Target, an alphaproteobacterial ferritin: MRISENLQKALNAQIKAELDSAYLYLGMANWLQGKNFSGMAHWFRVQAKEEQEHAMKIHDYLIERGVTPVLLSVEAPKTNWNSVADVFKKAYEHECDVTKMIYDLVDMATADKDYASISMLQWFVNEQVEEEAQSCELAETSAAIGESLSGLMVFDQRLGARKED

Starting binder, a 76-residue minibinder: RISKKELIDYILNEYDDELYDKYQKLAKASGKSPLSRSEVREQIKEELENFTMEDFFMLLIYLREYRRRRRRRRRR

In silico complex, binder last:
């Protein structure tokens, strides 16, 4: 069974969206590094790497289905945020936006009765549940800390312990 | 065994320079009028009153690493 043209275009757009996420998180990491919060910067660098892996998962799936992926332009992120809490709030909101895009793909694959795509997309559905929960917790924690210097130092130390994978 | 009060006093006395250095860098970047060293010390003292022992442990690790990073930058 062939992937429909509409689903192919939507999956190519999702590759771009995952790479946009990687760039956004790297931009957030750079801003946090400029504030000498290297632990939080590390956290976002790991997240940026994971978003690249998400993009490659879709990319490789298209190849397995006999489709040549079409790569679209990746957006440069903004370079300034209002606060540490603002960064984490925006990261959470971004994950919610990505979830909506994933659910739109599921709806499209379901309408096409493309069971292989439905199956592949379940990985992303589960991943987004985890991404939203994690980013929501960090957004709430950073909001509670506010501008407390010692609180931000502790938060930075905890996030810096993040391991890859 | 160290009491919470003793731990707060230790942090404020041992890491005064690191705490003030970090504060100044953040205040400069934000464009805000900076607090004096004594005002920063009092603000951080108030923040530490609500810390758990785990929070103190994390803070001490941070401050030790911050001190190490400052020494590396000065060597360059």
């Amino acid at each position: 069974m062939r992937i429909s043209e509409n689903l192919q275009k939507a999956l190519n757009a999702q590759i771009k969206a995952e790479l946009d996420s990687a760039y956004l998180y790297l931009g957030m990491a750079n801003w946090l590094q400029g504030k000498n919060f290297s632990g939080m910067a590390h956290w976002f660098r790991v997240q940026a790497k994971e978003e690249q892996e998400h993009a490659m998962k879709i990319h490789d799936y298209l190849i397995e289905r006999g489709v040549t992926p079409v790569l679209l332009s990746v957006e440069a992120p903004k370079t300034n945020w209002n606060s540490v809490a603002d960064v984490f709030k925006k990261a959470y909101e971004h994950e919610c936006d990505v979830t909506k895009m994933i659910y739109d793909l599921v709806d499209m694959a379901t309408a096409d009765k493309d069971y292989a795509s439905i199956s592949m997309l379940q990985w992303f559905v589960n991943e987004q549940v985890e991404e939203e929960a994690q980013s929501c917790e960090l957004a709430e924690t950073s909001a509670a800390i506010g501008e407390s210097l010692s609180g931000l130092m502790v938060f930075d130390q905890r996030l810096g312990a993040r391991k890859e994978d | 065994r160290i009491s919470k009060k003793e731990l707060i006093d230790y942090i404020l006395n041992e890491y005064d320079d690191e705490l003030y250095d970090k504060y100044q860098k953040l205040a400069k970047a934000s464009g805000k009028s900076p607090l004096s060293r004594s005002e920063v010390r009092e603000q951080i003292k108030e923040e530490l009153e609500n810390f758990t022992m785990e929070d103190f442990f994390m803070l001490l690790i941070y401050l030790r690493e911050y001190r190490r990073r400052r020494r590396r930058r000065r060597r360059r």

The site on the target had two neighboring parts. One was Lys35, Asn36 and Phe37, where a helix ends in a loop. The other ran from Glu147 to Arg158, with greasy Met153 and Val154 between polar Ser150 and charged Arg158. The binder's first helix lay against the former part and Met153, while its second and third helices covered the latter.

All structures and outcomes here were computed, with each mutant's effect inferred from a predicted complex rather than measured. Each was compared with the parent sequence, meaning the best design up to that point.

## Mutant 1: positions 55 and 62

In the binder's third helix, Asp55 formed a salt bridge with target Arg158, and Tyr62 packed against target Met153 and Asp156. The change to p.Asp55Glu and p.Tyr62His seemed to hurt predicted binding badly. Glu55 kept the bridge and His62 added a hydrogen bond to Asp156, so the contacts offered little explanation.

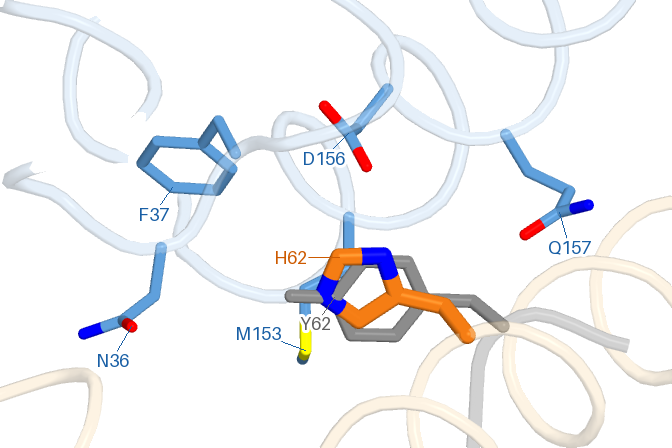
Mutation p.Tyr62His near target Phe37, Met153 and Asp156, with the old side chain gray, the new one orange and target residues blue. Throughout, dashed lines are the polar contacts of just the one model drawn; the text counts only contacts that most of the models share.

## Mutant 2: positions 44, 61 and 62

Consider p.Ile44Ser, p.Ile61Thr and p.Tyr62Leu. Ile44 had grazed target Leu149 and Ser150, Ile61 had rested on Gln157, and Tyr62 on Met153 and Asp156. Predicted affinity fell sharply. The binder docked differently, with Leu62 against target Thr141, Phe155 and Arg158. Shrinking three side chains probably removed too much packing surface.

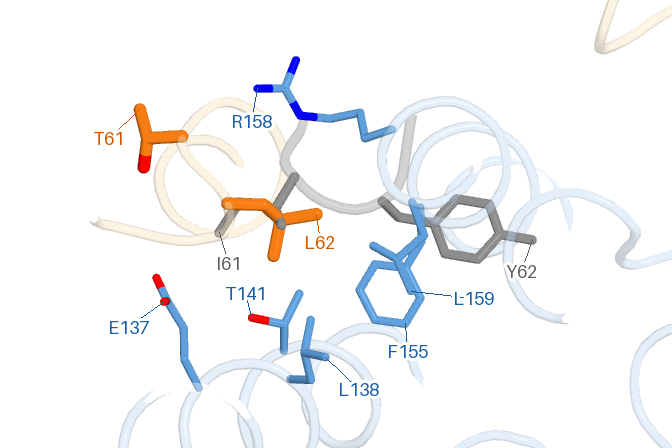
Mutations p.Tyr62Leu and p.Ile61Thr with target Glu137, Thr141, Phe155 and Arg158.

## Mutant 3: positions 22 and 62

Lys22, in the first helix, hydrogen-bonded to the backbone of target Lys35 and Asn36 and touched Phe37 and Met153. With p.Lys22Gln and p.Tyr62Phe, modelled recognition of the target was intact, and the parent stayed. Gln22 still bonded to Lys35 and Asn36, while Phe62 added Phe37 and Gln157 to tyrosine's contacts. Keeping a hydrogen-bond donor and an aromatic ring apparently sufficed.

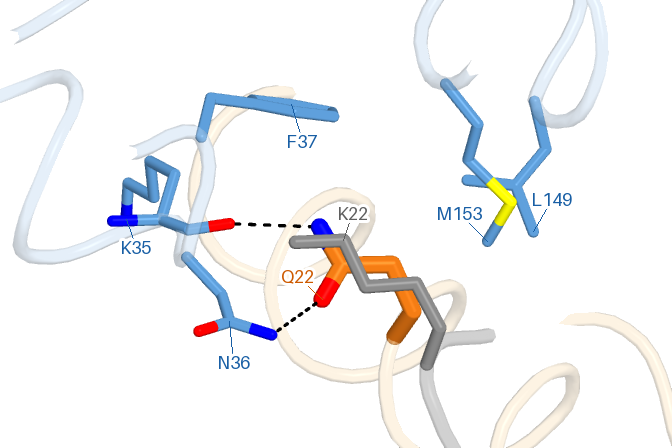
Mutation p.Lys22Gln with target Lys35, Asn36 and Met153.

## Mutant 4: positions 40, 58 and 62

Val40 had no steady target contact, and Met58 lay across target Val154, Gln157 and Arg158. If p.Val40Leu, p.Met58Glu and p.Tyr62Phe went ahead, the parent was expected to be matched as a binder, so they were not kept. Glu58 touched the same three residues, perhaps using its carbon stem much as methionine had.

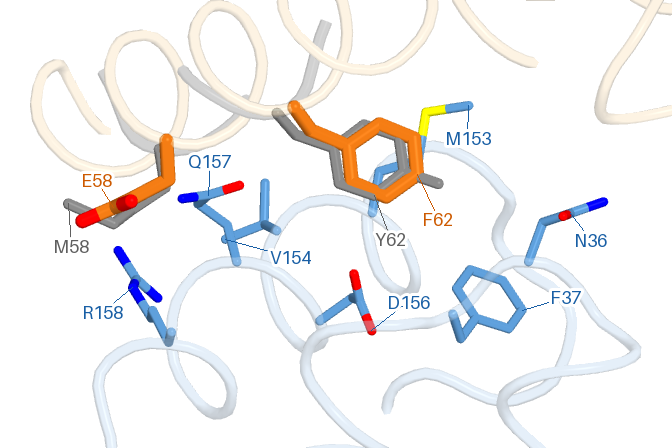
Mutations p.Tyr62Phe and p.Met58Glu with target Met153, Val154, Gln157 and Arg158.

## Mutant 5: positions 22, 48 and 62

Here p.Lys22Leu and p.Tyr62Leu altered two residues flanking target Met153, and p.Leu48Asn one that skimmed Ser150. The computed result was much weaker binding. No reliable docking emerged, leaving no contacts to read, although leucine could supply neither lysine's hydrogen bonds nor tyrosine's flat ring.

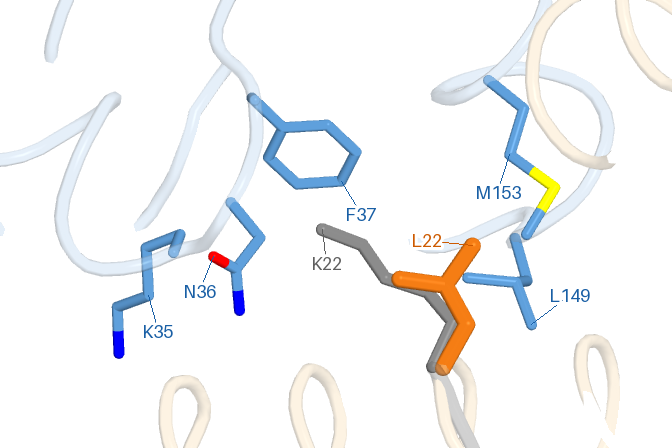
Mutation p.Lys22Leu overlaid near target Lys35, Asn36 and Phe37.

## Mutant 6: positions 23, 51 and 55

Tyr23 brushed target Leu149, the binder's loop residue Phe51 covered Ser150 and Val154, and Asp55 paired with Arg158. The predicted binding call for p.Tyr23His, p.Phe51Ile and p.Asp55Glu was a large loss. His23 still brushed Leu149, but Ile51 lost steady contact and Glu55 touched Val154 without forming the salt bridge. Either loss could have mattered.

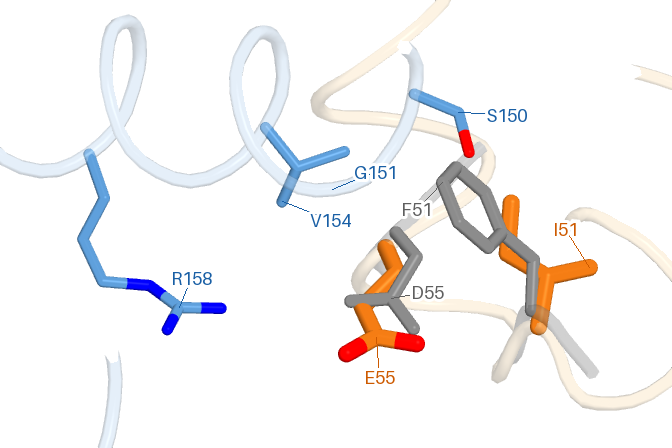
Mutations p.Asp55Glu and p.Phe51Ile with target Ser150, Val154 and Arg158.

## Mutant 7: positions 19 and 58

Leu19, in the first helix, packed against target Met153, and Met58 against Val154, Gln157 and Arg158. The p.Leu19Tyr and p.Met58Leu change seemed to help predicted binding, and this became the parent sequence. Leu58 kept methionine's contacts, while Tyr19 held Met153 and added a hydrogen bond to Ser150. A ring tipped with a hydroxyl plausibly suited that mixed surface, though neither mutation was tried alone.

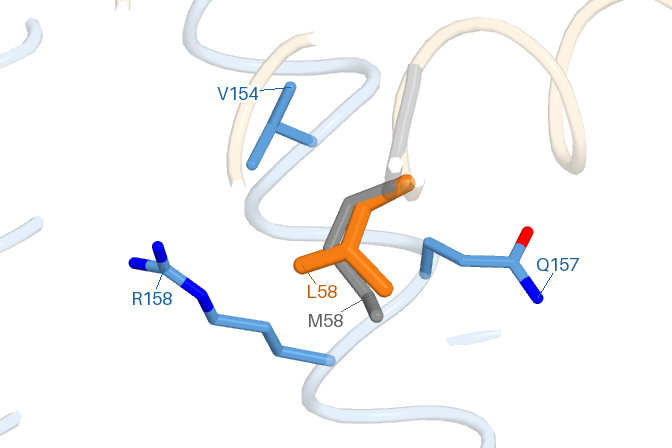
Mutation p.Met58Leu with target Val154, Gln157 and Arg158.

## Mutant 8: positions 47, 55 and 69

Consider p.Glu47Leu, p.Asp55Thr and p.Arg69Ile. Glu47, in the second helix, had hydrogen-bonded to target Ser150 and the backbone of Leu149 and Ser150. Asp55 had bridged to Arg158, and Arg69 had grazed Ser38. Predicted affinity dropped steeply. The binder took another pose, with Leu47 against Ser150, Gly151 and Val154. Removing both carboxylates probably cost it two polar anchors.

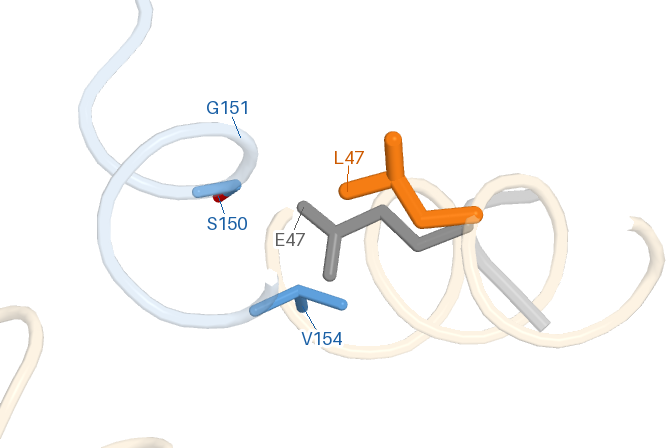
Mutation p.Glu47Leu with target Ser150, Gly151 and Val154.

## Mutant 9: positions 22, 47 and 54

Lys22 and Glu47 each bonded to target backbone, whereas Glu54 now only skimmed Arg158. In the p.Lys22Leu, p.Glu47Ile and p.Glu54Phe variant, modelled recognition was far poorer. The pose changed, Leu22 touched only Met153, and Phe54 found no steady partner. Ile47 packed against the target, but that apparently could not replace the hydrogen bonds lost in both parts of the site.

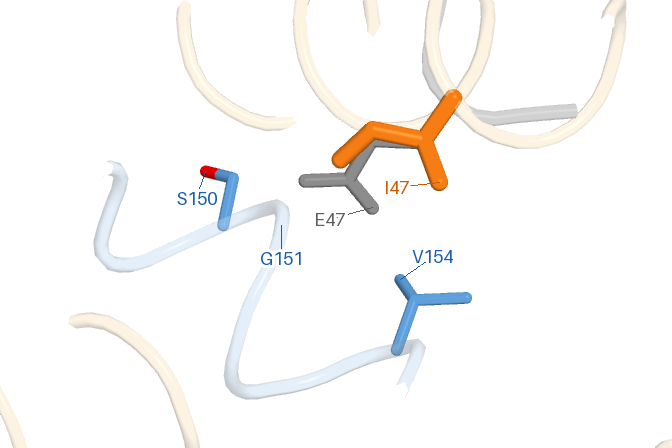
Mutation p.Glu47Ile with target Ser150, Gly151 and Val154.

## Mutant 10: positions 19 and 62

Tyr19 bonded to target Ser150, and Tyr62 in this parent bonded to the backbone of Asn36. If p.Tyr19Leu and p.Tyr62Phe went ahead, the parent was expected to be much the better binder. Both residues still packed on Met153, but both hydrogen bonds disappeared. Since Phe62 had been tolerated earlier, suspicion fell mainly on the loss of Tyr19, without proof.

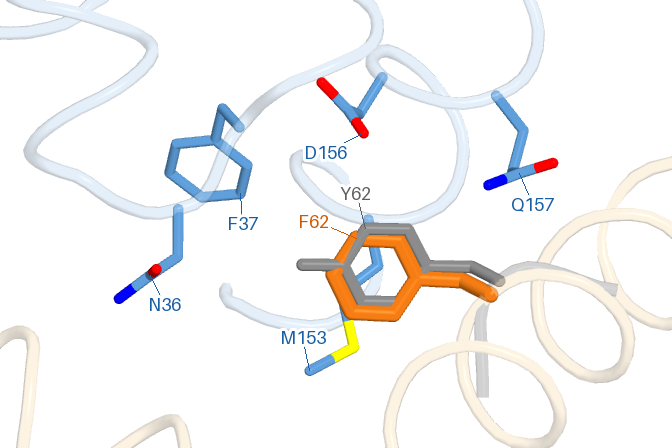
Mutation p.Tyr62Phe with target Asn36, Phe37, Met153 and Asp156.

## Mutant 11: positions 22, 55 and 59

Lys22 held the target's backbone at Lys35 and Asn36, Asp55 held Arg158, and Leu59 sat on Met153. Computed for p.Lys22Arg, p.Asp55Glu and p.Leu59Tyr was far weaker binding. Arg22 kept the backbone bonds, but Glu55 lost the bridge. Tyr59 spread over Ser150, Met153 and Val154 and may have crowded out Tyr19, which lost its contacts with the first two.

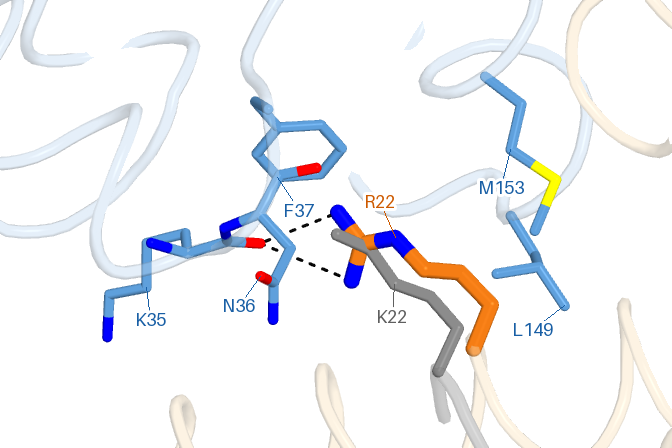
Mutation p.Lys22Arg with target Lys35, Asn36 and Phe37.

## Mutant 12: positions 48 and 59

Leu48 lay at the edge of target Ser150, and Leu59 against Met153. The predicted call for p.Leu48Phe and p.Leu59Lys was a heavy loss, with no dependable docking. Burying a charge against methionine would be costly, though the bulkier Phe48 might also have disturbed the binder.

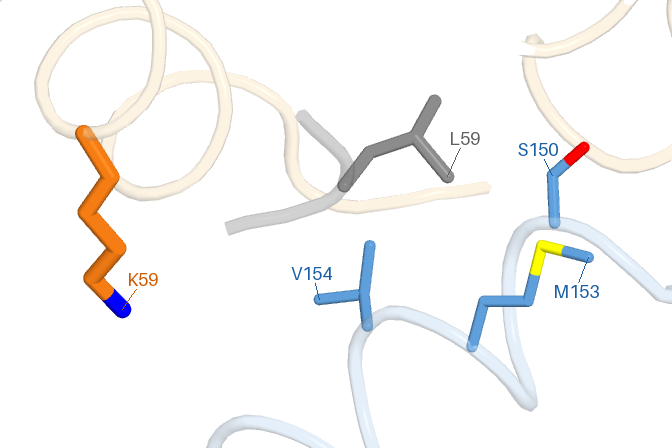
Mutation p.Leu59Lys overlaid near target Ser150, Met153 and Val154.

## Mutant 13: positions 1, 22 and 29

Arg1 had no steady contact, Lys22 bonded to target Lys35 and Asn36, and Ala29 only just reached Lys35. The p.Arg1Gly, p.Lys22Gln and p.Ala29Ile change seemed to improve predicted binding, and all three were carried forward. Gly1 stayed clear, Gln22 bonded to both partners, and Ile29 packed against target Trp31, Lys35 and Asn82. With Gln22 part of an earlier neutral mutant, this added hydrophobic reach was the likeliest contributor, although it was never isolated.

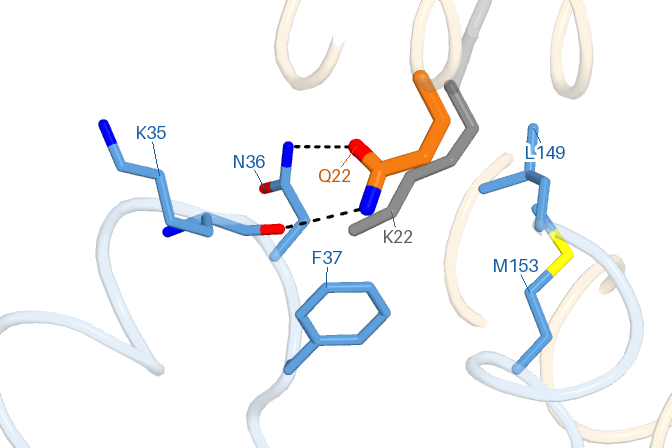
Mutation p.Lys22Gln with target Lys35, Asn36, Leu149 and Met153.

## Mutant 14: positions 47, 58 and 59

Consider p.Glu47Asp, p.Leu58Lys and p.Leu59Asn. Glu47 had gripped target Leu149 and Ser150, while the leucines had covered Met153, Val154, Gln157 and Arg158. Predicted affinity was greatly lowered. The binder slid, Asp47 bonded to Ser150 and Gly151, and Asn59 left Met153. Lys58 sat close to Arg158, so charge repulsion probably compounded the lost hydrophobic packing.

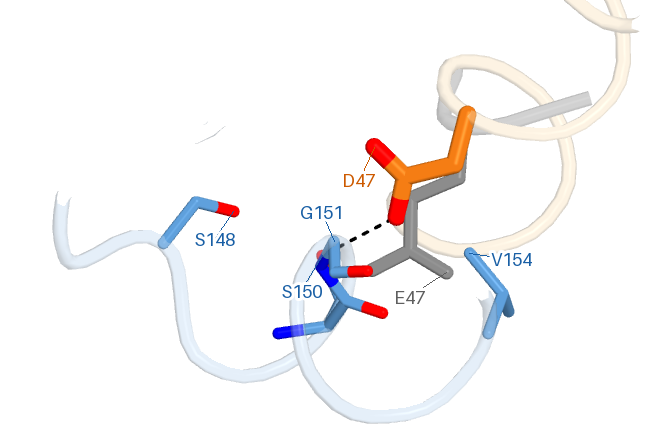
Mutation p.Glu47Asp with target Ser148, Ser150 and Gly151.

## Mutant 15: positions 30, 61 and 66

Ser30 had no steady partner, Ile61 touched target Gln157, and Tyr66 touched Asn36. In the p.Ser30Glu, p.Ile61Glu and p.Tyr66Ser variant, modelled recognition was poorer. Glu30 gained a salt bridge to target Lys35 and Glu61 stayed on Gln157, but Ser66 lost contact and Ile29 left Trp31. An exposed ion pair apparently did not repay the missing packing.

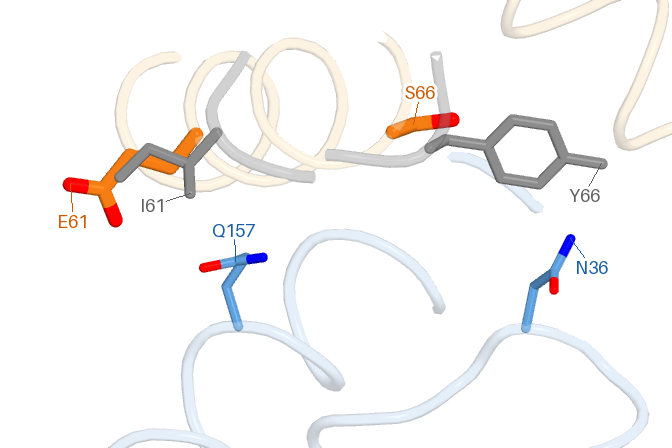
Mutations p.Ile61Glu and p.Tyr66Ser with target Asn36 and Gln157.

## Mutant 16: positions 5 and 25

Lys5 made no steady contact, and Lys25 leaned on target Lys35 and Asn36. If p.Lys5Gln and p.Lys25Ile went ahead, the parent was expected to be roughly equalled, and it stayed in place. Gln5 remained clear and Ile25 kept only Lys35, suggesting that neither charge mattered much.

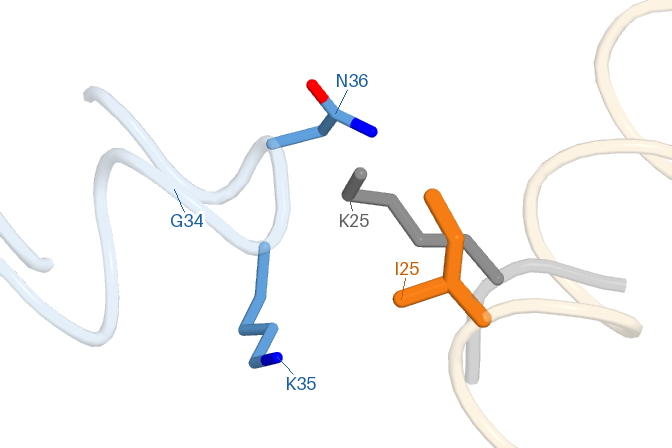
Mutation p.Lys25Ile with target Gly34, Lys35 and Asn36.

## Mutant 17: positions 32, 47 and 55

Lys32 had by now lost its initial salt bridge to target Glu147. Glu47 still bonded to the backbone of Leu149 and Ser150, and Asp55 paired with Arg158. Computed for p.Lys32Glu, p.Glu47Asp and p.Asp55Glu was weaker binding. Glu32 made no steady contact, Asp47 traded the backbone bonds for a bond to Ser148, and Glu55 missed Arg158. Both acids had kept their charge, which suggested that length mattered too.

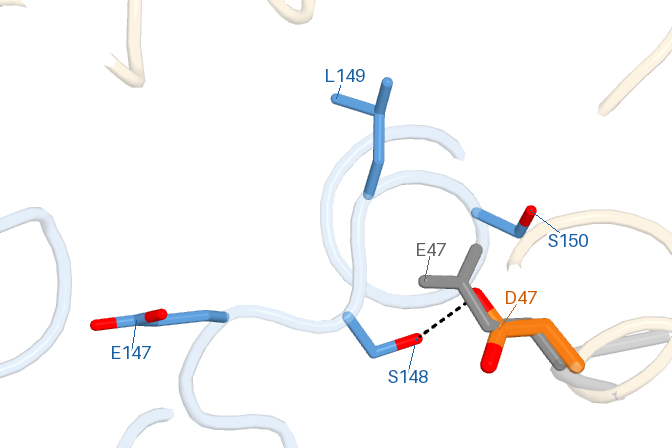
Mutation p.Glu47Asp with target Ser148, Leu149 and Ser150.

## What the predictions favored

The best design was mutant 13, which had a confidently modelled interface and outranked the start in predicted binding. It carried p.Arg1Gly, p.Leu19Tyr, p.Lys22Gln, p.Ala29Ile and p.Met58Leu.

Final binder: GISKKELIDYILNEYDDEYYDQYQKLAKISGKSPLSRSEVREQIKEELENFTMEDFFLLLIYLREYRRRRRRRRRR

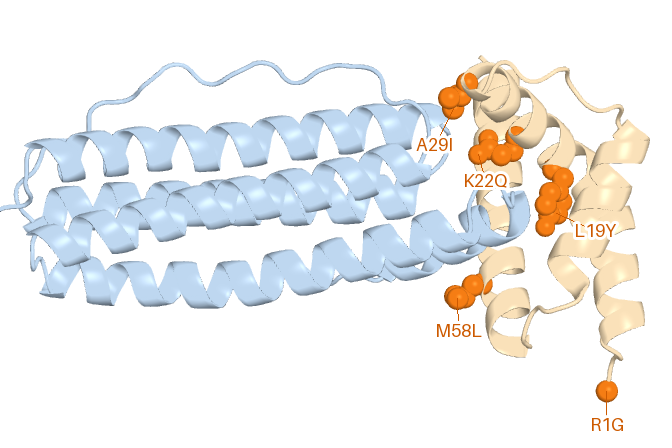
The final complex, with the target pale blue, the binder pale orange and side chains that differ from the start as orange spheres.

Because mutations always came in groups, each preference was an inference. The predictions favored surrounding target Met153 with binder Tyr19, Leu59, Leu63 and an aromatic ring at 62, with Phe51 and Leu58 covering target Val154. Tyr19 also bonded to target Ser150, and Ile29 extended the packing to target Trp31.

Around this core they favored polar groups of the right reach: Glu47 for the target's Leu149 and Ser150 backbone, Asp55 for Arg158, and glutamine or lysine at 22 for Lys35 and Asn36. The changes to avoid, all seen only in mutants predicted to bind worse, were aliphatic residues at 22 or 47, swapped acid lengths at 47 or 55, lysine at 58, polar or bulky replacements for Leu59, and leucine or histidine at 62.